Student: The target is a subtilisin inhibitor domain-containing protein from Streptomyces: MLRLAAFAVTSALAAAAAGPLPPLSRLGELLETPDRLTIAMSATGNPRLDREYRLECDPVGGDHPWKVESCARLDQLTKERKDPFAPVSDRQACSLQHGGPATARITGTWDGRKVDATFRRTNGCEINRWDELEPLLPPGRS

The starting nanobody, numbered sequentially, is: QVQLVESGGGLVQAGGSLRLSCAASGSISSFYSMGWYRQAPGKQRELVAAIISLGIIIYADSVKGRFTLSRDNAKNTVYLQMNSLKPEDTAVYYCNVKDDDEYWGQGTQVTVSS

Tutor: All structures and outcomes here come from computation, not experiment.

Student: Is binding better after changing the binder's Asp100 to Asn, or not?

Tutor: Better, by prediction, so this design becomes the current lead. This CDR3 residue keeps its hydrogen bond to the target's Asn46 but loses a backbone bond to Arg48. In CDR1, Phe31 takes over from Tyr32 against the target's Trp66 and Pro139, and also reaches Pro138. That repacking may explain the gain.

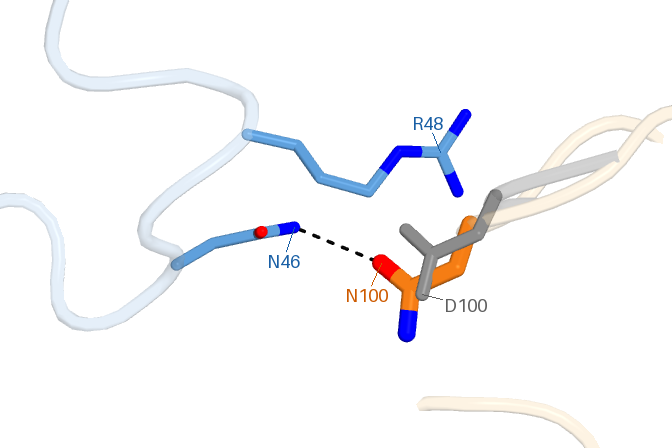
Asp100 to Asn near the target's Asn46 and Arg48, with the old side chain gray, the new one orange and target residues blue. These views use one predicted model apiece and draw its polar contacts as dashes; the discussion ignores those that don't recur across predictions.

Student: Could Lys98 to Arg boost the binder's avidity for the target?

Tutor: No, it is predicted to reduce binding sharply. Lys98, in CDR3, lies against the target's Trp66 and forms a salt bridge with Glu69. Arginine keeps the Trp66 contact and bonds to the backbone of Pro65, but loses the bridge, while the binder's Asn100 releases Asn46. Positive charge alone seems insufficient.

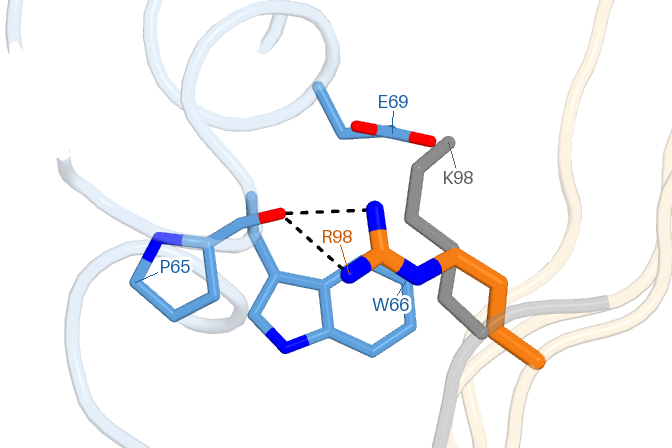
Lys98 to Arg beside the target's Pro65, Trp66 and Glu69.

Student: Does Ile58 to Thr disrupt association with the target?

Tutor: Yes, predicted association is badly disrupted, and no reliable pose emerges. Ile58, in CDR2, rests against Glu69, Ala72 and Arg73 on a target helix. A hydroxyl probably suits that patch of methyl and methylene groups poorly.

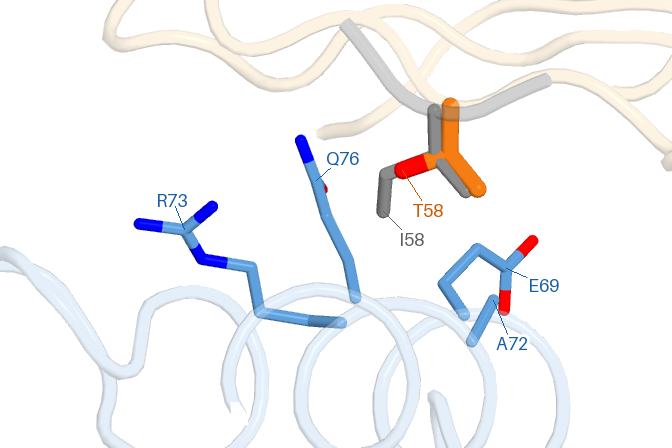
Ile58 to Thr beside the target's Glu69, Ala72, Arg73 and Gln76.

Student: I'm tempted to drop Ser29 to Ala. Would that mean missing a better binder?

Tutor: No, drop it; predicted binding declines. Ser29, in CDR1, only grazes the target's Arg141, and alanine makes no lasting contact. The binder's Tyr32 also replaces Phe31 against Trp66 and Pro139, but the contacts don't clearly explain the decline.

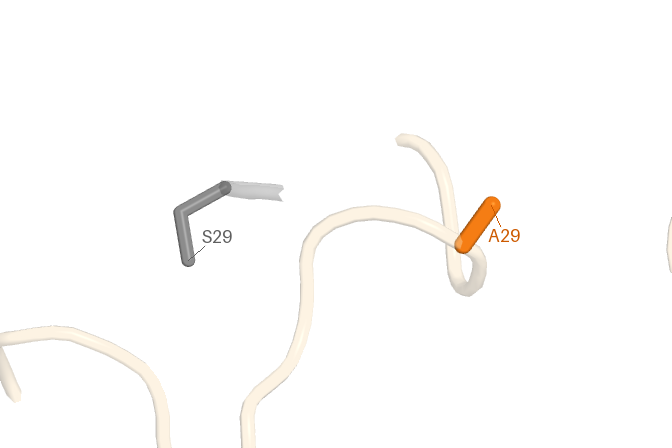
Ser29 to Ala, with the old binder laid onto the new pose and no target residue close enough to draw.

Student: How would you classify the effect of Phe31 to Arg on affinity: enhancing, neutral or detrimental?

Tutor: Detrimental, in the model. Phe31 nestles among the target's Leu49, Trp66, Pro138 and Pro139. Arginine trades that for a hydrogen bond to the backbone of Gly140, and the binder's Lys98 and Asn100 also lose contacts. This nonpolar patch seems to prefer a ring.

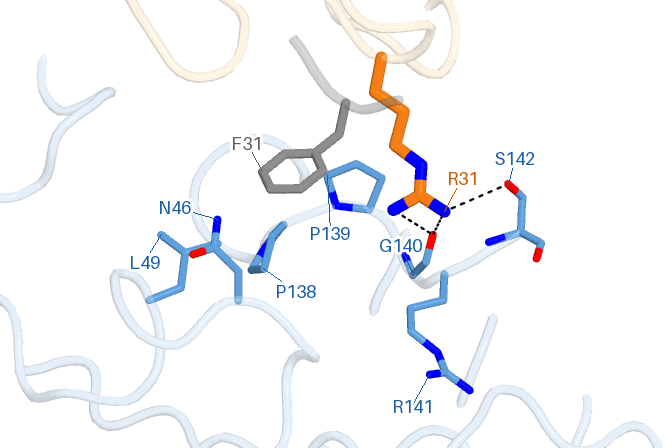
Phe31 to Arg near the target's Leu49, Pro138, Pro139 and Gly140.

Student: Can you tell me how binding shifts, if at all, with Leu54 to Ser?

Tutor: Predicted binding hardly shifts, so the current lead stays. This CDR2 residue loses its packing against the target's Asp131 and Glu134 but keeps its backbone hydrogen bond to Glu134, suggesting leucine's bulk is dispensable. Tyr32 again displaces Phe31, so that exchange need not be costly.

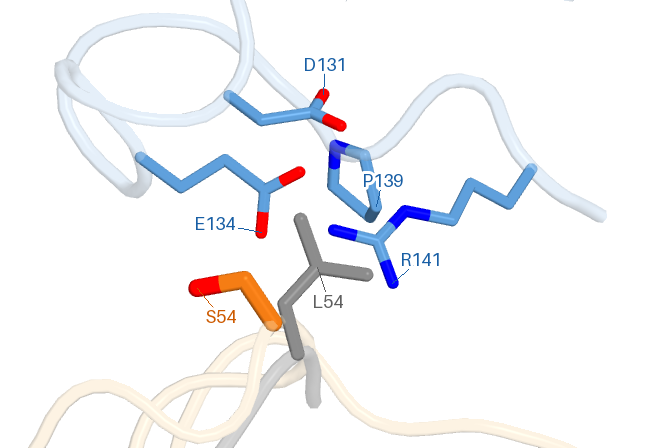
Leu54 to Ser near the target's Asp131 and Glu134.

Student: Is binding better after Ser53 to Lys?

Tutor: No, it's predicted to be much worse. Ser53, in CDR2, hydrogen-bonds to the target's Glu134. Despite its complementary charge, lysine only brushes Glu134 and Pro139, and Tyr32 displaces Phe31 once more. Lysine is probably too long to reproduce serine's close bond.

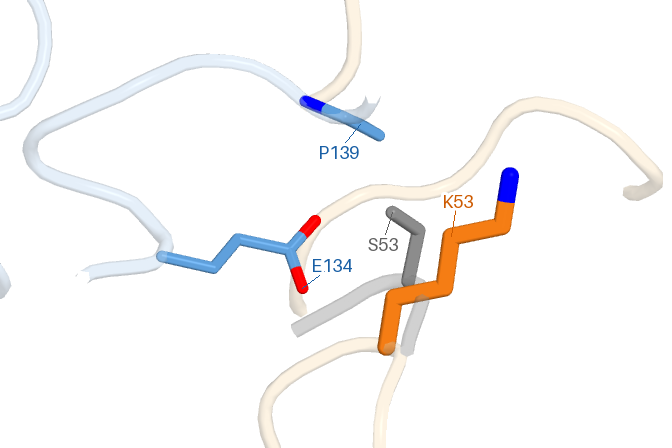
Ser53 to Lys beside the target's Glu134 and Pro139.

Student: Could Ile52 to Tyr boost binding?

Tutor: No, it likely reduces binding greatly, and the model cannot place the binder with confidence. Ile52, in CDR2, fits against the target's Glu134 and Pro135, where a large ring may lack room.

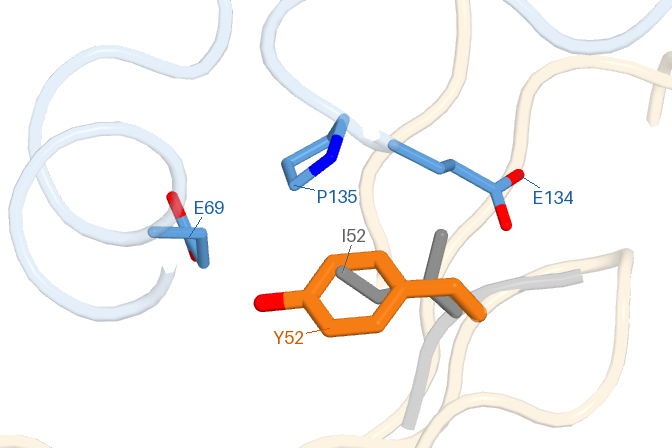
Ile52 to Tyr near the target's Glu69, Glu134 and Pro135.

Student: Does Lys98 to Tyr disrupt association?

Tutor: Yes, severely by prediction, leaving no trustworthy pose. Tyrosine could in principle lie against the target's Trp66, but it cannot replace the salt bridge to Glu69.

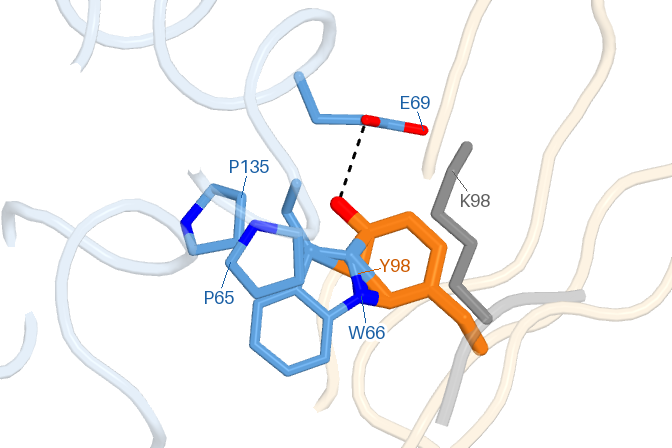
Lys98 to Tyr near the target's Pro65, Trp66, Glu69 and Pro135.

Student: Would dropping Lys98 to Ser mean missing a better binder?

Tutor: No, predicted binding falls steeply, and the pose is again uncertain. Serine has neither the charge to pair with the target's Glu69 nor the long carbon chain to cover Trp66.

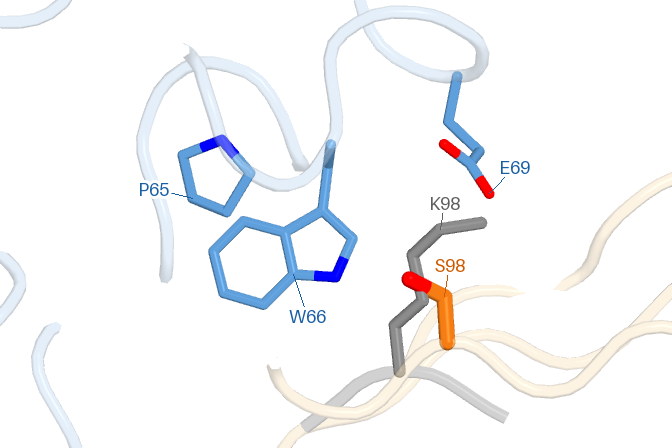
Lys98 to Ser near the target's Pro65, Trp66 and Glu69.

Student: Is Phe31 to Tyr enhancing, neutral or detrimental for affinity?

Tutor: Enhancing, as computed, and it becomes the current lead. The ring keeps its contacts with the target's Leu49, Trp66, Pro138 and Pro139, while adding packing against Pro135 and a hydrogen bond to its backbone. The new hydroxyl plausibly anchors the ring. Elsewhere, the binder's Ser33 bonds to Trp66, Ile52 reaches Glu69 and Ile56 reaches Glu132, although Asn100 loses Asn46.

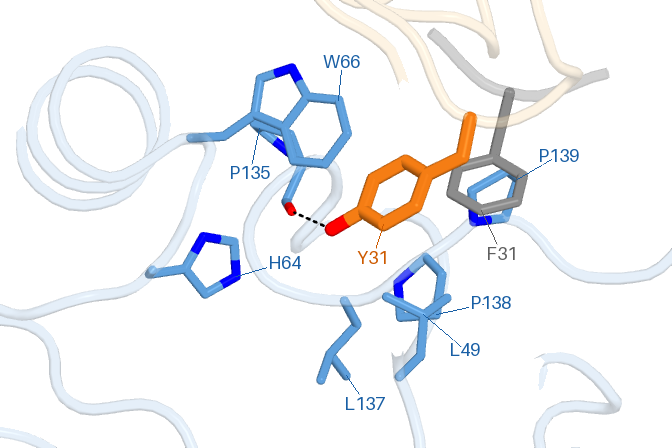
Phe31 to Tyr among the target's Leu49, Trp66, Pro135, Pro138 and Pro139.

Student: How does binding shift, if at all, with Ile58 to Val?

Tutor: It shifts upward in the prediction, making this design the current lead. Valine stays against the target's Ala72 and Arg73 but no longer meets Glu69. The contacts don't explain the gain, though a smaller group may fit more easily. Valine and threonine are similar in shape, so their contrast suggests this position needs to be nonpolar.

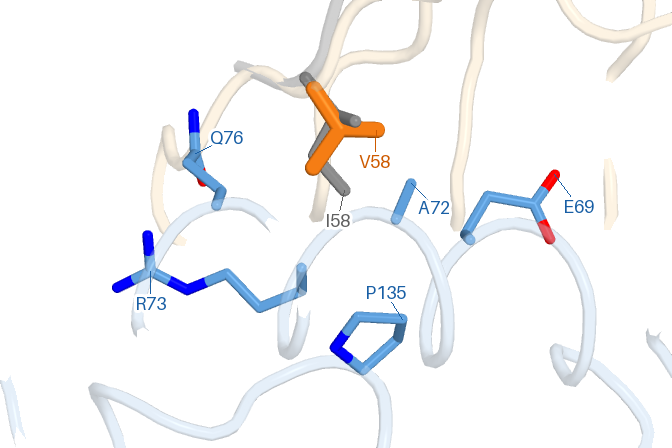
Ile58 to Val beside the target's Glu69, Ala72 and Arg73.

Student: Is binding better after Tyr32 to Phe, or not?

Tutor: Not better; it is predicted to be about the same, and Tyr32 stays. Either ring only skims the target's Trp66, so the hydroxyl seems to contribute little in this arrangement.

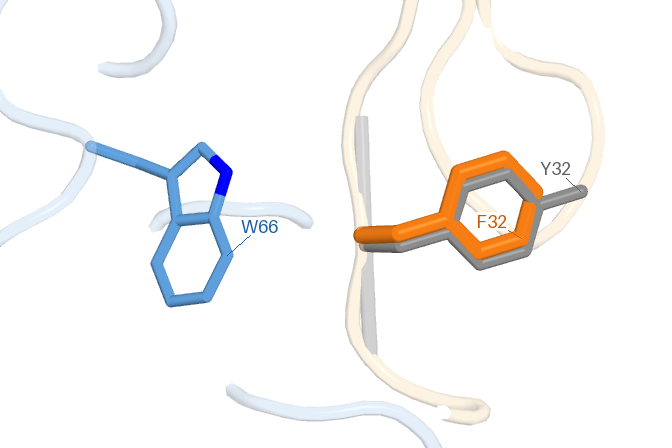
Tyr32 to Phe beside the target's Trp66.

Student: Could Lys98 to Tyr boost binding now that the current lead carries Tyr31 and Val58?

Tutor: No, a large loss is predicted again, with no dependable pose. The gains elsewhere apparently cannot make up for lysine's hold on the target's Trp66 and Glu69.

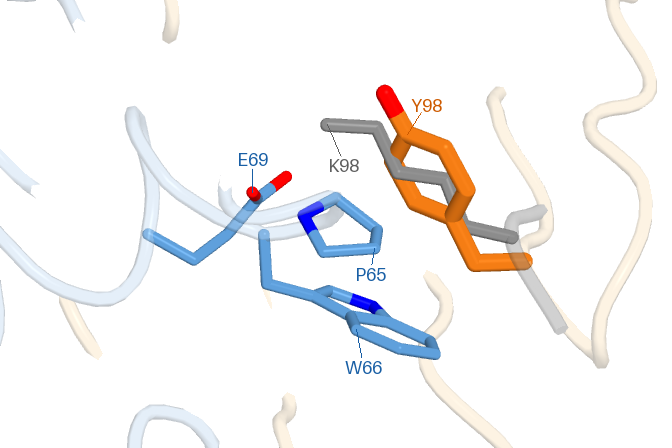
Lys98 to Tyr, laid onto the earlier design's pose, near the target's Pro65, Trp66 and Glu69.

Student: Does Ser33 to Gly disrupt association?

Tutor: Yes, modelled association suffers heavily. Ser33, in CDR1, hydrogen-bonds to the target's Trp66, which glycine scarcely reaches. The binder's Ile52 also leaves Glu69, while Ile56 picks up Glu134. The missing hydroxyl is a likely cause, and glycine may loosen the loop too.

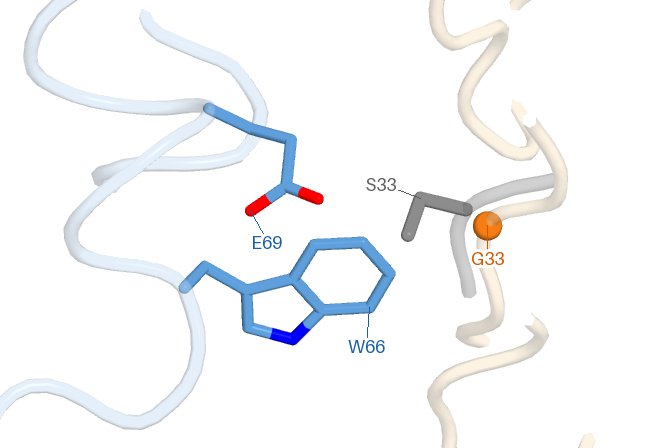
Ser33 to Gly near the target's Trp66 and Glu69.

Student: If I drop Leu54 to Asp, would I miss a better binder?

Tutor: No, predicted binding declines. Leu54 contacts the target's Asp131, Glu134 and Pro139. Aspartate gains a salt bridge to Arg141 but loses the backbone bond to Glu134 and puts negative charge beside Asp131 and Glu134. The binder's Ile56 also moves from Glu132 to Glu134. Since serine was tolerated earlier, repulsion and the lost bond are likelier causes than smaller size.

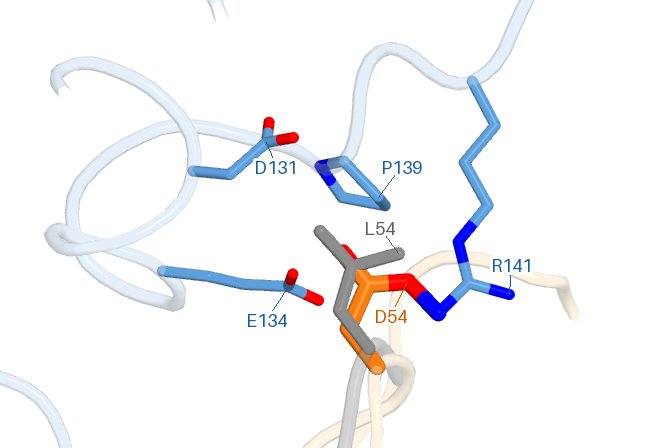
Leu54 to Asp among the target's Asp131, Glu134, Pro139 and Arg141.

Student: Which design comes out best overall?

Tutor: The one combining Asp100 to Asn, Phe31 to Tyr and Ile58 to Val. It has a confidently modelled interface and is predicted to bind far better than the starting nanobody.

Its sequence is: QVQLVESGGGLVQAGGSLRLSCAASGSISSYYSMGWYRQAPGKQRELVAAIISLGIIVYADSVKGRFTLSRDNAKNTVYLQMNSLKPEDTAVYYCNVKDNDEYWGQGTQVTVSS

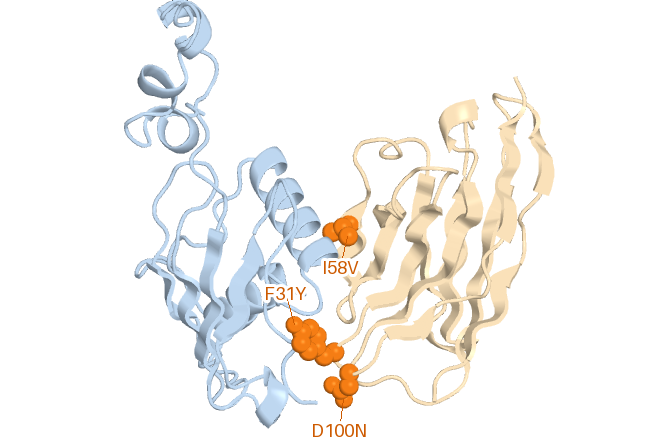
The final complex, with the target pale blue, the binder pale orange and side chains that differ from the start as orange spheres.

Student: What does this target want from a binder?

Tutor: Around the target's Trp66, the predictions favor Tyr31 for the proline-rich patch and Pro135 backbone, Ser33 for a hydrogen bond, and Lys98 to lie along the ring and pair with Glu69. In CDR2, they favor compact Ile52, Ser53 bonded to Glu134, leucine or serine at 54, and small, nonpolar Val58 against the helix. Asparagine is preferred to aspartate at 100, though it makes no contact in the final model.

The binder's Tyr37, Leu47, Ile56, Ile57 and Asp61 also meet the target, but no substitution tests them. The predictions argue against replacing Lys98, even with arginine, and against alanine at 29, arginine at 31, glycine at 33, bulky residues at 52 or 53, negative charge at 54 and a hydroxyl at 58.